# Tuning a nanobody against a DUF6504 protein

Our target was a DUF6504 domain-containing protein from an unclassified Austwickia, possibly just one domain of it. The site lay across valine-rich strands, flanked by loops with charged side chains.

Target sequence: MRCMNEPIAVVLDEDVPVAFTWRGRSYVVREVLDHWRERRAWWRTALEAGDLVAEDLEERVWRVAASPGRALATGVYDLGRSRAWRLVRIAD

Starting nanobody: QVQLQESGGGLVQAGGSLRLSCAASGSVPSRNHWTWYRQAPGKQREWVATMTKSGSLDYASSVEGRFTLSRDNAKNTVYLQMNSLKPEDTAVYYCNLLQDKEMYWGQGTQVTVSS

Co-folded model of the target and the binder:
């Protein structure tokens, strides 16, 4: 898994990711593989926010299999949401 | 196969309004994800707004409060009402339909906002 920290836009259906856009390319979620919560680094959150709330300390992560088209290879992507969506990790 | 046709683009002065339409042809169920994207010259394609199959509406922060999605199910058409237009909104606007894990794209309609 490669670590990332890049903004993405996510299309949700009933709070489940169904598509996302990263670096101007749109991906269809083929399968949701897992979802969990991760604790964000407290140091970065404390410096940026000036105060703390529970949502600032945790990020909900969705691991998805996704591809930009049916004929294209499916990759595995970790989509994280706190105040905004970001691409957290990419599998090889 | 589904084919999408955008219309309603054009040239408008800043502060003006335009209404984009995206009509789908072919056999299209009433519950789909409809998304507008835009691409300015030399920039990456950017998400603008989505109407989900459940009917929920979601907007990019740069357009929220100014743009409004709606639909006419009888015509298999979605609309993007764009108010208080800014030069930064200048782009080709693309309609996207997500159905059965397949994306369908229109060819785009040009929106130009002069200052």
């Amino acid at each position: 898994m490669r670590c990332m920290n890049e903004p993405i836009a996510v299309v949700l259906d009933e709070d489940v990711p169904v598509a996302f856009t990263w670096r101007g390319r749109s991906y269809v979620v083929r399968e949701v593989l897992d979802h969990w919560r991760e604790r964000r680094a407290w140091w970065r959150t404390a410096l940026e926010a000036g105060d703390l709330v529970a949502e600032d300390l945790e990020e909900r992560v969705w691991r998805v299999a996704a591809s930009p088209g049916r004929a294209l290879a499916t990759g595995v992507y970790d989509l994280g949401r706190s105040r905004a969506w970001r691409l957290v990790r990419i599998a090889d | 196969q589904v084919q999408l046709q955008e219309s309603g683009g054009g040239l408008v002065q800043a502060g003006g309004s335009l209404r984009l339409s995206c009509a789908a042809s072919g056999s299209v169920p009433s519950r789909n994800h409809w998304t507008w994207y835009r691409q300015a010259p030399g920039k990456q394609r950017e998400w603008v707004a989505t109407m989900t199959k459940s009917g929920s509406l979601d907007y990019a922060s740069s357009v929220e409060g100014r743009f409004t999605l709606s639909r006419d199910n009888a015509k298999n058409t979605v609309y993007l009402q764009m108010n208080s237009l800014k030069p930064e909104d200048t782009a080709v606007y693309y309609c996207n339909l997500l159905q059965d894990k397949e994306m369908y794209w229109g060819q785009g309609t040009q929106v130009t906002v002069s200052s």

Every structure and outcome we will discuss was computed, and none was measured at the bench. Numbering runs sequentially along each chain, not by an antibody scheme.

At the start, all three binder CDR loops touched the target, as did several framework residues. Each variant was built from, and compared with, the best design so far, which we will call the parent.

## T to S at position 52, D to I at position 100

We begin with binder T52, in CDR2, which grazed target L12, and binder D100, in CDR3, whose backbone hydrogen-bonded to target R70. Swapping both was predicted to destabilize the complex, so the parent stayed.

S52 still grazed L12, and binder R45 gained a hydrogen bond to the backbone of target G24, but I100 held no steady contact. Losing the bond to R70 may have been the cost.

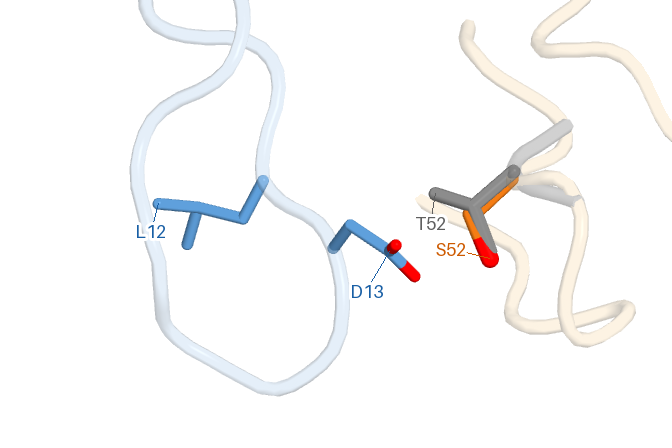
T to S at position 52 beside target L12 and D13, with the old side chain gray, the new one orange and target residues blue. In every panel, a dashed line is a polar contact in that particular model; the text counts only contacts that most of the models share.

## D to G at position 100

Here binder D100, with its backbone bond to target R70, was swapped alone. Glycine was predicted to be strongly deleterious and was dropped.

No reliable binding arrangement emerged. Glycine can make the same backbone bond, so its flexibility, or the missing aspartate side chain, may have unsettled CDR3.

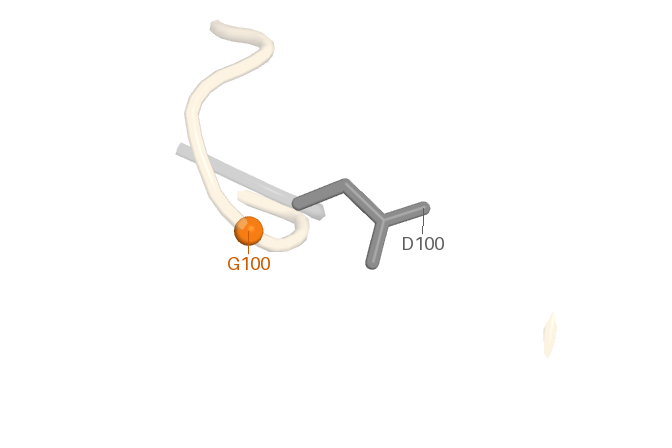
D to G at position 100, laid onto the parent's pose, with no target residue close enough to draw.

## S to H at position 54, L to F at position 98

Binder S54, in CDR2, had no steady partner, while L98, in CDR3, rested against target V18 and V28. The pair was predicted to destabilize the complex severely and was discarded.

The nanobody could not be placed with confidence. A rigid ring may have fitted poorly against the valines, though the histidine could also have contributed.

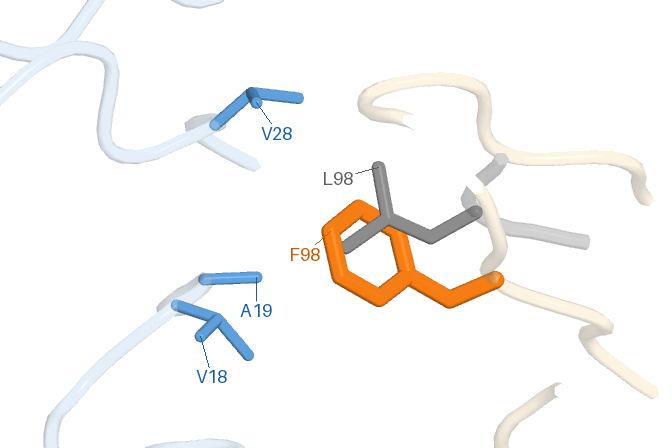
L to F at position 98, with target V18, A19 and V28.

## T to S at position 50, L to Y at position 98

In CDR2, binder T50 lay against target V11, and in CDR3, L98 covered target V18 and V28. These swaps were predicted to be highly deleterious, leaving the parent in place.

The binding geometry became uncertain. Serine removed a methyl group and tyrosine added bulk and a hydroxyl, so either could have spoiled the nonpolar packing.

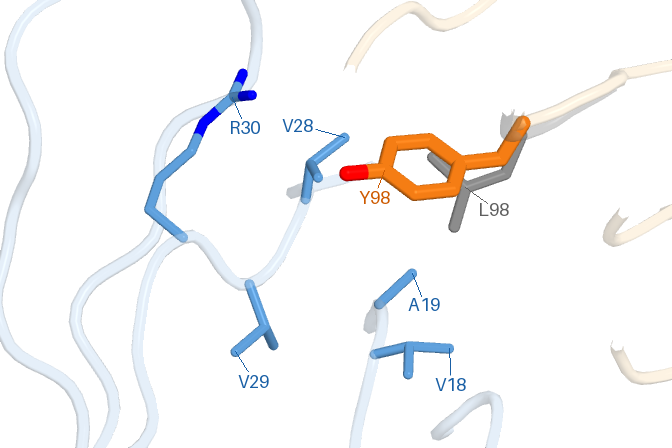
L to Y at position 98, laid onto the parent's pose, with target V18, A19, V28, V29 and R30.

## R to I at position 31

Binder R31, in CDR1, had no lasting contact with the target. Isoleucine was predicted to be about neutral, and the parent was retained.

I31 found no partner either, which probably explains why so different a side chain mattered so little.

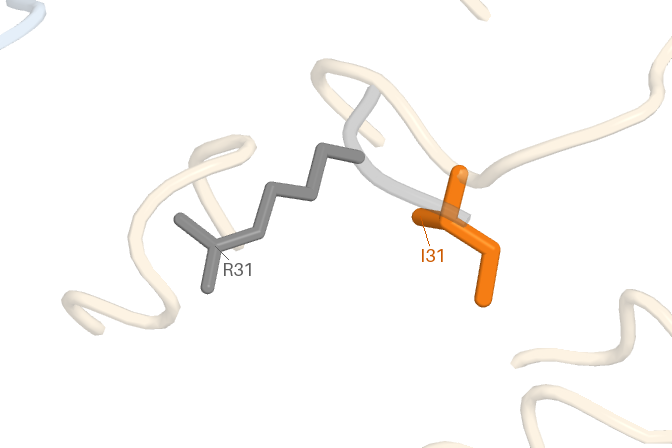
R to I at position 31, with no target residue near enough to show.

## T to M at position 52, D to N at position 58

These binder CDR2 residues sat at the fringe, T52 brushing target L12 and D58 brushing target V10. Together the swaps were predicted to be deleterious and were not kept.

M52 packed against target V11 and L12, while N58 made no steady contact. The added packing did not explain the result, and neither swap could be blamed alone.

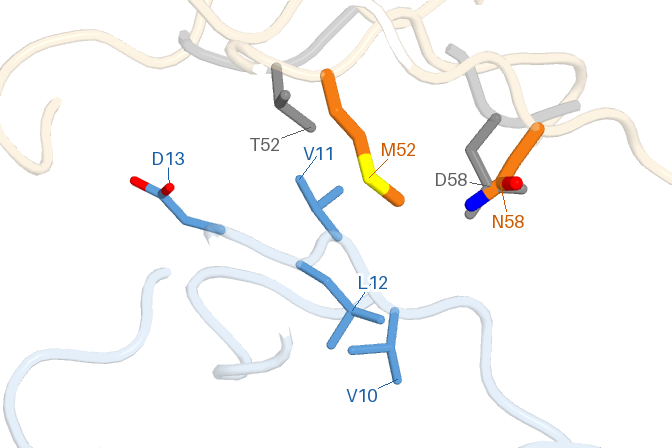
T to M at position 52 and D to N at position 58, with target V10, V11, L12 and D13.

## T to W at position 35, T to F at position 50

Now consider target V11, touched lightly by binder T35 in CDR1 and more fully by binder T50. Two aromatics here were predicted to destabilize the complex greatly, and the parent stood.

There was no trustworthy pose to inspect. Large rings in place of small threonines may simply have crowded the target strand.

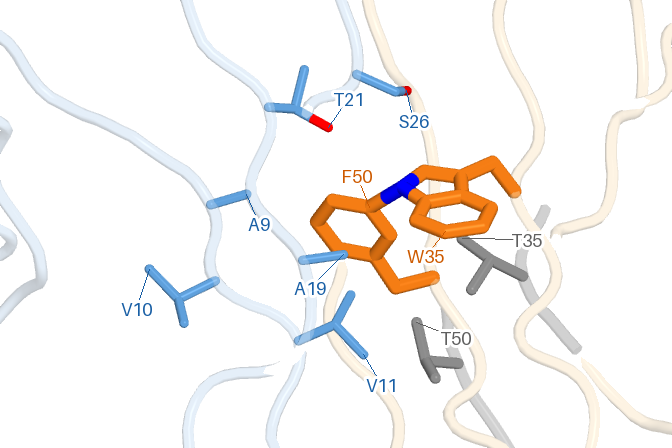
T to W at position 35 and T to F at position 50, with target A9, V10, V11, A19, T21 and S26.

## E to W at position 102, M to L at position 103

In CDR3, binder E102 lay against target R70 and formed a salt bridge with it, while binder M103 covered target S26 and V28. This variant was predicted to be severely deleterious and was set aside.

Its placement was unresolved. Tryptophan cannot form the salt bridge, but a branched leucine might also have fitted less well than flexible methionine.

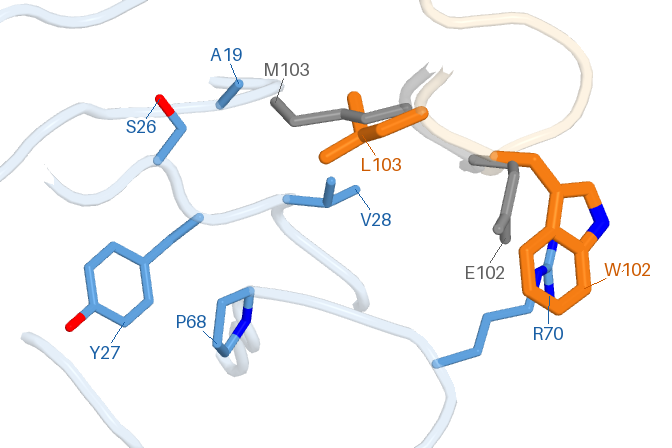
E to W at position 102 and M to L at position 103, laid onto the parent's pose, with target residues including S26, V28 and R70.

## E to W at position 102

What about swapping only binder E102, the partner of target R70? That was predicted to destabilize the complex sharply, so the parent remained.

Again no dependable pose appeared, showing that the tryptophan sufficed without the leucine. A ring can stack on arginine, but here it apparently could not replace the charge pair.

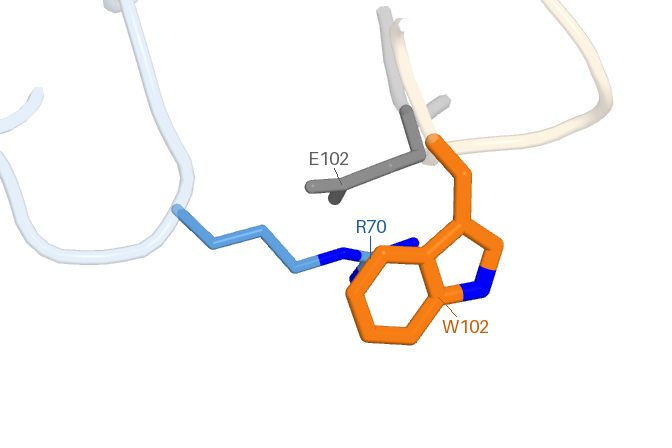
E to W at position 102, laid onto the parent's pose, with target R70.

## K to R at position 53, S to T at position 56

Back in CDR2, binder K53 packed against target D13 and formed a salt bridge with it, while binder S56 had no steady contact. The pair was predicted to stabilize the complex, and this variant became the parent.

R53 kept both interactions, T56 remained unengaged, and binder R45 gained a hydrogen bond to the backbone of target G24. Arginine's broad charged group may suit aspartate better, although neither swap was tested alone.

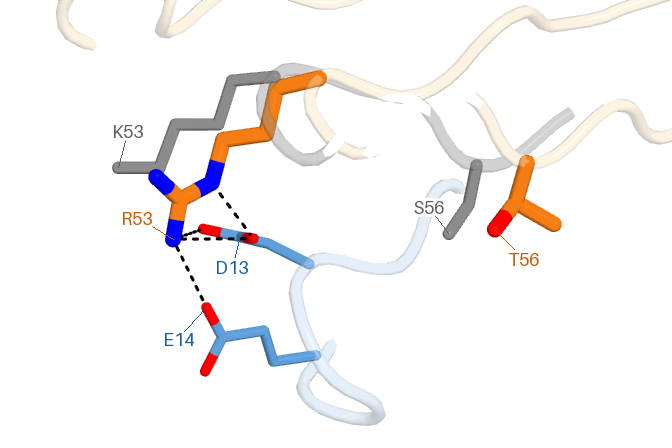
K to R at position 53 and S to T at position 56, with target D13 and E14.

## T to S at position 52

Binder T52, still just brushing target L12, was now swapped by itself. Serine was predicted to be beneficial and was carried forward.

S52 kept that light touch, while the binder's framework lost packing between Y37 and target T21 and between R45 and target G24. These contacts did not explain the gain. The result did suggest that I100 had been the liability in the opening variant, though the parents differed.

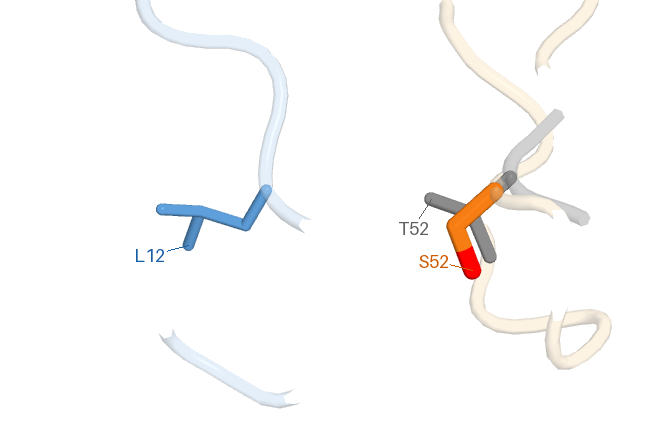
T to S at position 52, with target L12.

## R to N at position 31, W to R at position 34

Neither R31 nor W34, both in the binder's CDR1, touched the target consistently. Swapping them was predicted to stabilize the complex, and both swaps entered the parent.

N31 and R34 made no steady contact either, and binder T50 stopped packing against target V11. An indirect effect on loop shape was possible, but the contacts offered no explanation.

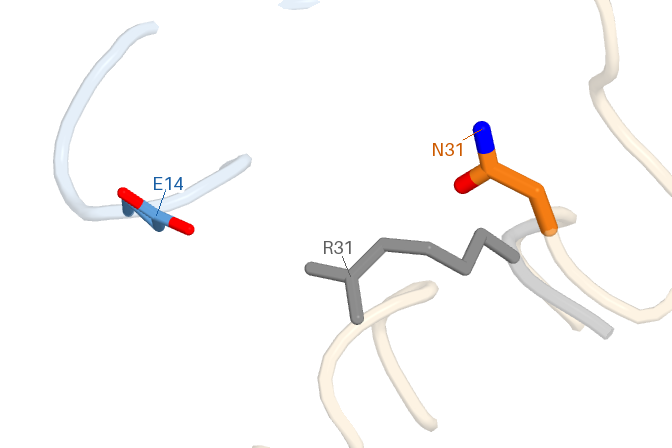
R to N at position 31, with target E14.

## L to Y at position 98

We return to binder L98, seated against target V18 and V28. Tyrosine alone was predicted to be strongly deleterious, and leucine stayed.

No convincing pose was found. As with phenylalanine earlier, the space by the valines was probably ill-shaped for a ring.

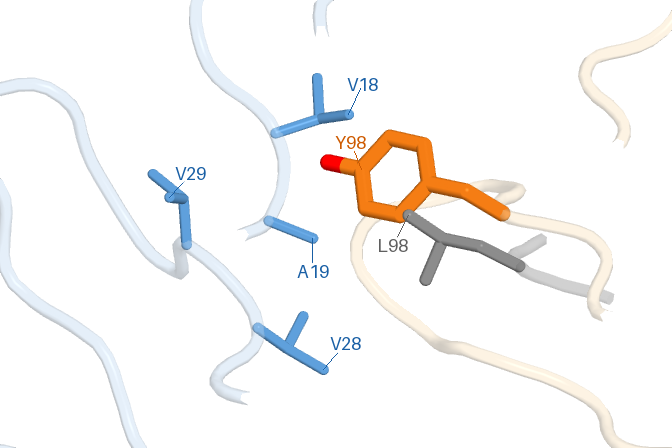
L to Y at position 98, with target V18, A19, V28 and V29.

## L to R at position 98

The same binder leucine, on target V18 and V28, was next swapped for arginine. This was predicted to destabilize the complex greatly and was rejected.

The binding mode was again uncertain. A long, charged side chain would likely be costly to bury against nonpolar valines.

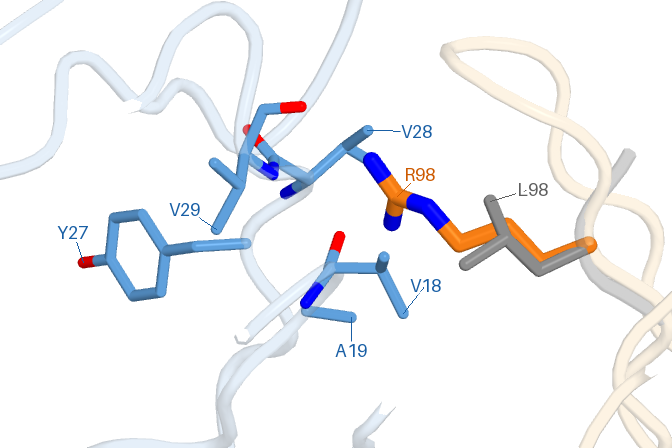
L to R at position 98, laid onto the parent's pose, with target V18, A19, Y27, V28 and V29.

## R to M at position 53

Binder R53 met target D13 through both packing and a salt bridge. Methionine was predicted to be deleterious, so arginine was retained.

M53 preserved the packing but lost the bridge. Binder S54 gained a hydrogen bond to target D13 and binder Q44 settled against target G24, while binder H33 lost its packing on target V11. The new contacts apparently could not make up for the missing charge.

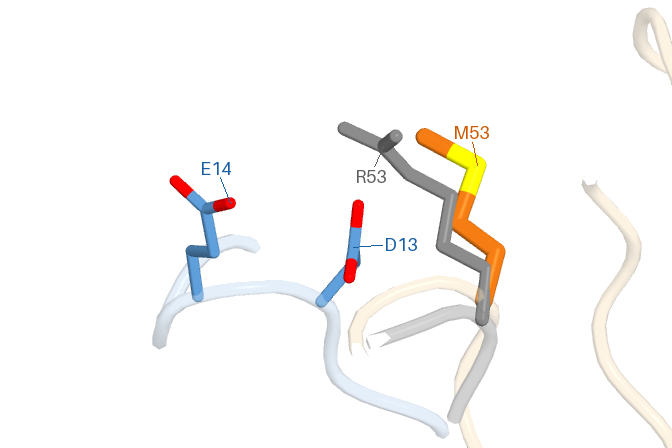
R to M at position 53, with target D13 and E14.

## S to A at position 52, E to Y at position 102

Binder S52 skimmed target L12, and binder E102 held its salt bridge to target R70. The combined swaps were predicted to be highly deleterious, and the parent was unchanged.

The complex had no reliable geometry. Given the tryptophan result, losing the glutamate was the likelier cause, though alanine was not tested separately.

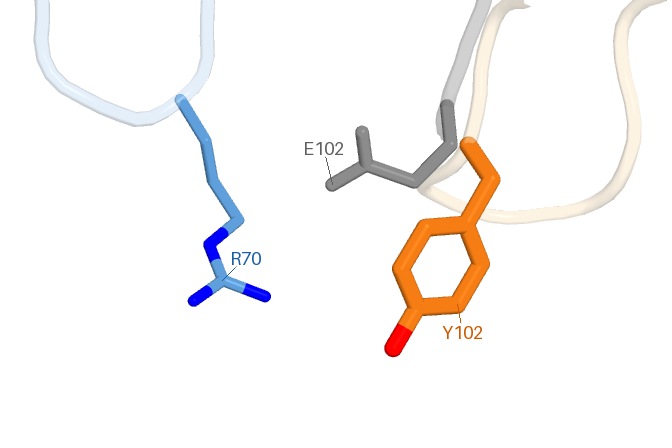
E to Y at position 102, laid onto the parent's pose, with target R70.

## The resulting design and the target's preferences

The best design carried five swaps: R to N at position 31, W to R at position 34, T to S at position 52, K to R at position 53 and S to T at position 56. Together they were predicted to stabilize the complex greatly relative to the start, with a confidently modelled interface.

Final nanobody: QVQLQESGGGLVQAGGSLRLSCAASGSVPSNNHRTWYRQAPGKQREWVATMSRSGTLDYASSVEGRFTLSRDNAKNTVYLQMNSLKPEDTAVYYCNLLQDKEMYWGQGTQVTVSS

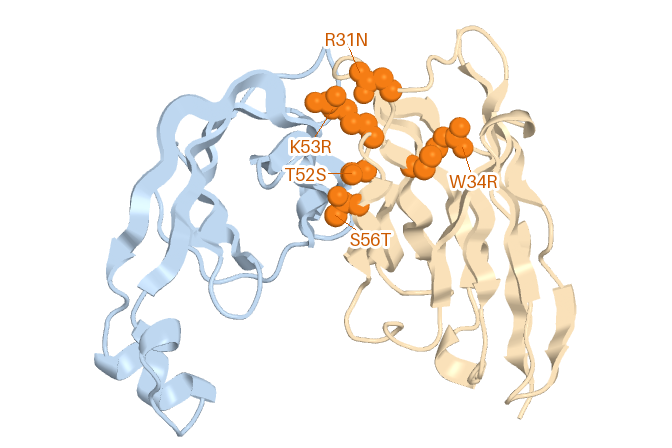
The whole final complex, with the target pale blue, the binder pale orange and side chains that differ from the start as orange spheres.

So what did this target want? The predictions favored a nonpolar center between two charge pairs. Binder L98 rested on target V18 and V28, supported by binder M103 on target S26 and V28 and binder H33 on target V11, D13 and V18. A positive residue at binder position 53, arginine in the best design, paired with target D13, and binder E102 paired with target R70.

Binder K101 added hydrogen bonds with target R30. From the framework, Q44 met target R23, R45 bonded to target G24 and S26, and W47 and W105 lay on target A9 and S26, respectively. None of these positions was varied.

The predictions also favored a small serine at binder position 52, and aspartate over glycine at 100, even though its bond to target R70 was absent from the final interface. They disfavored rings or arginine at 98, aromatics in place of E102, loss of the charge at 53, and large rings at 35 and 50 together.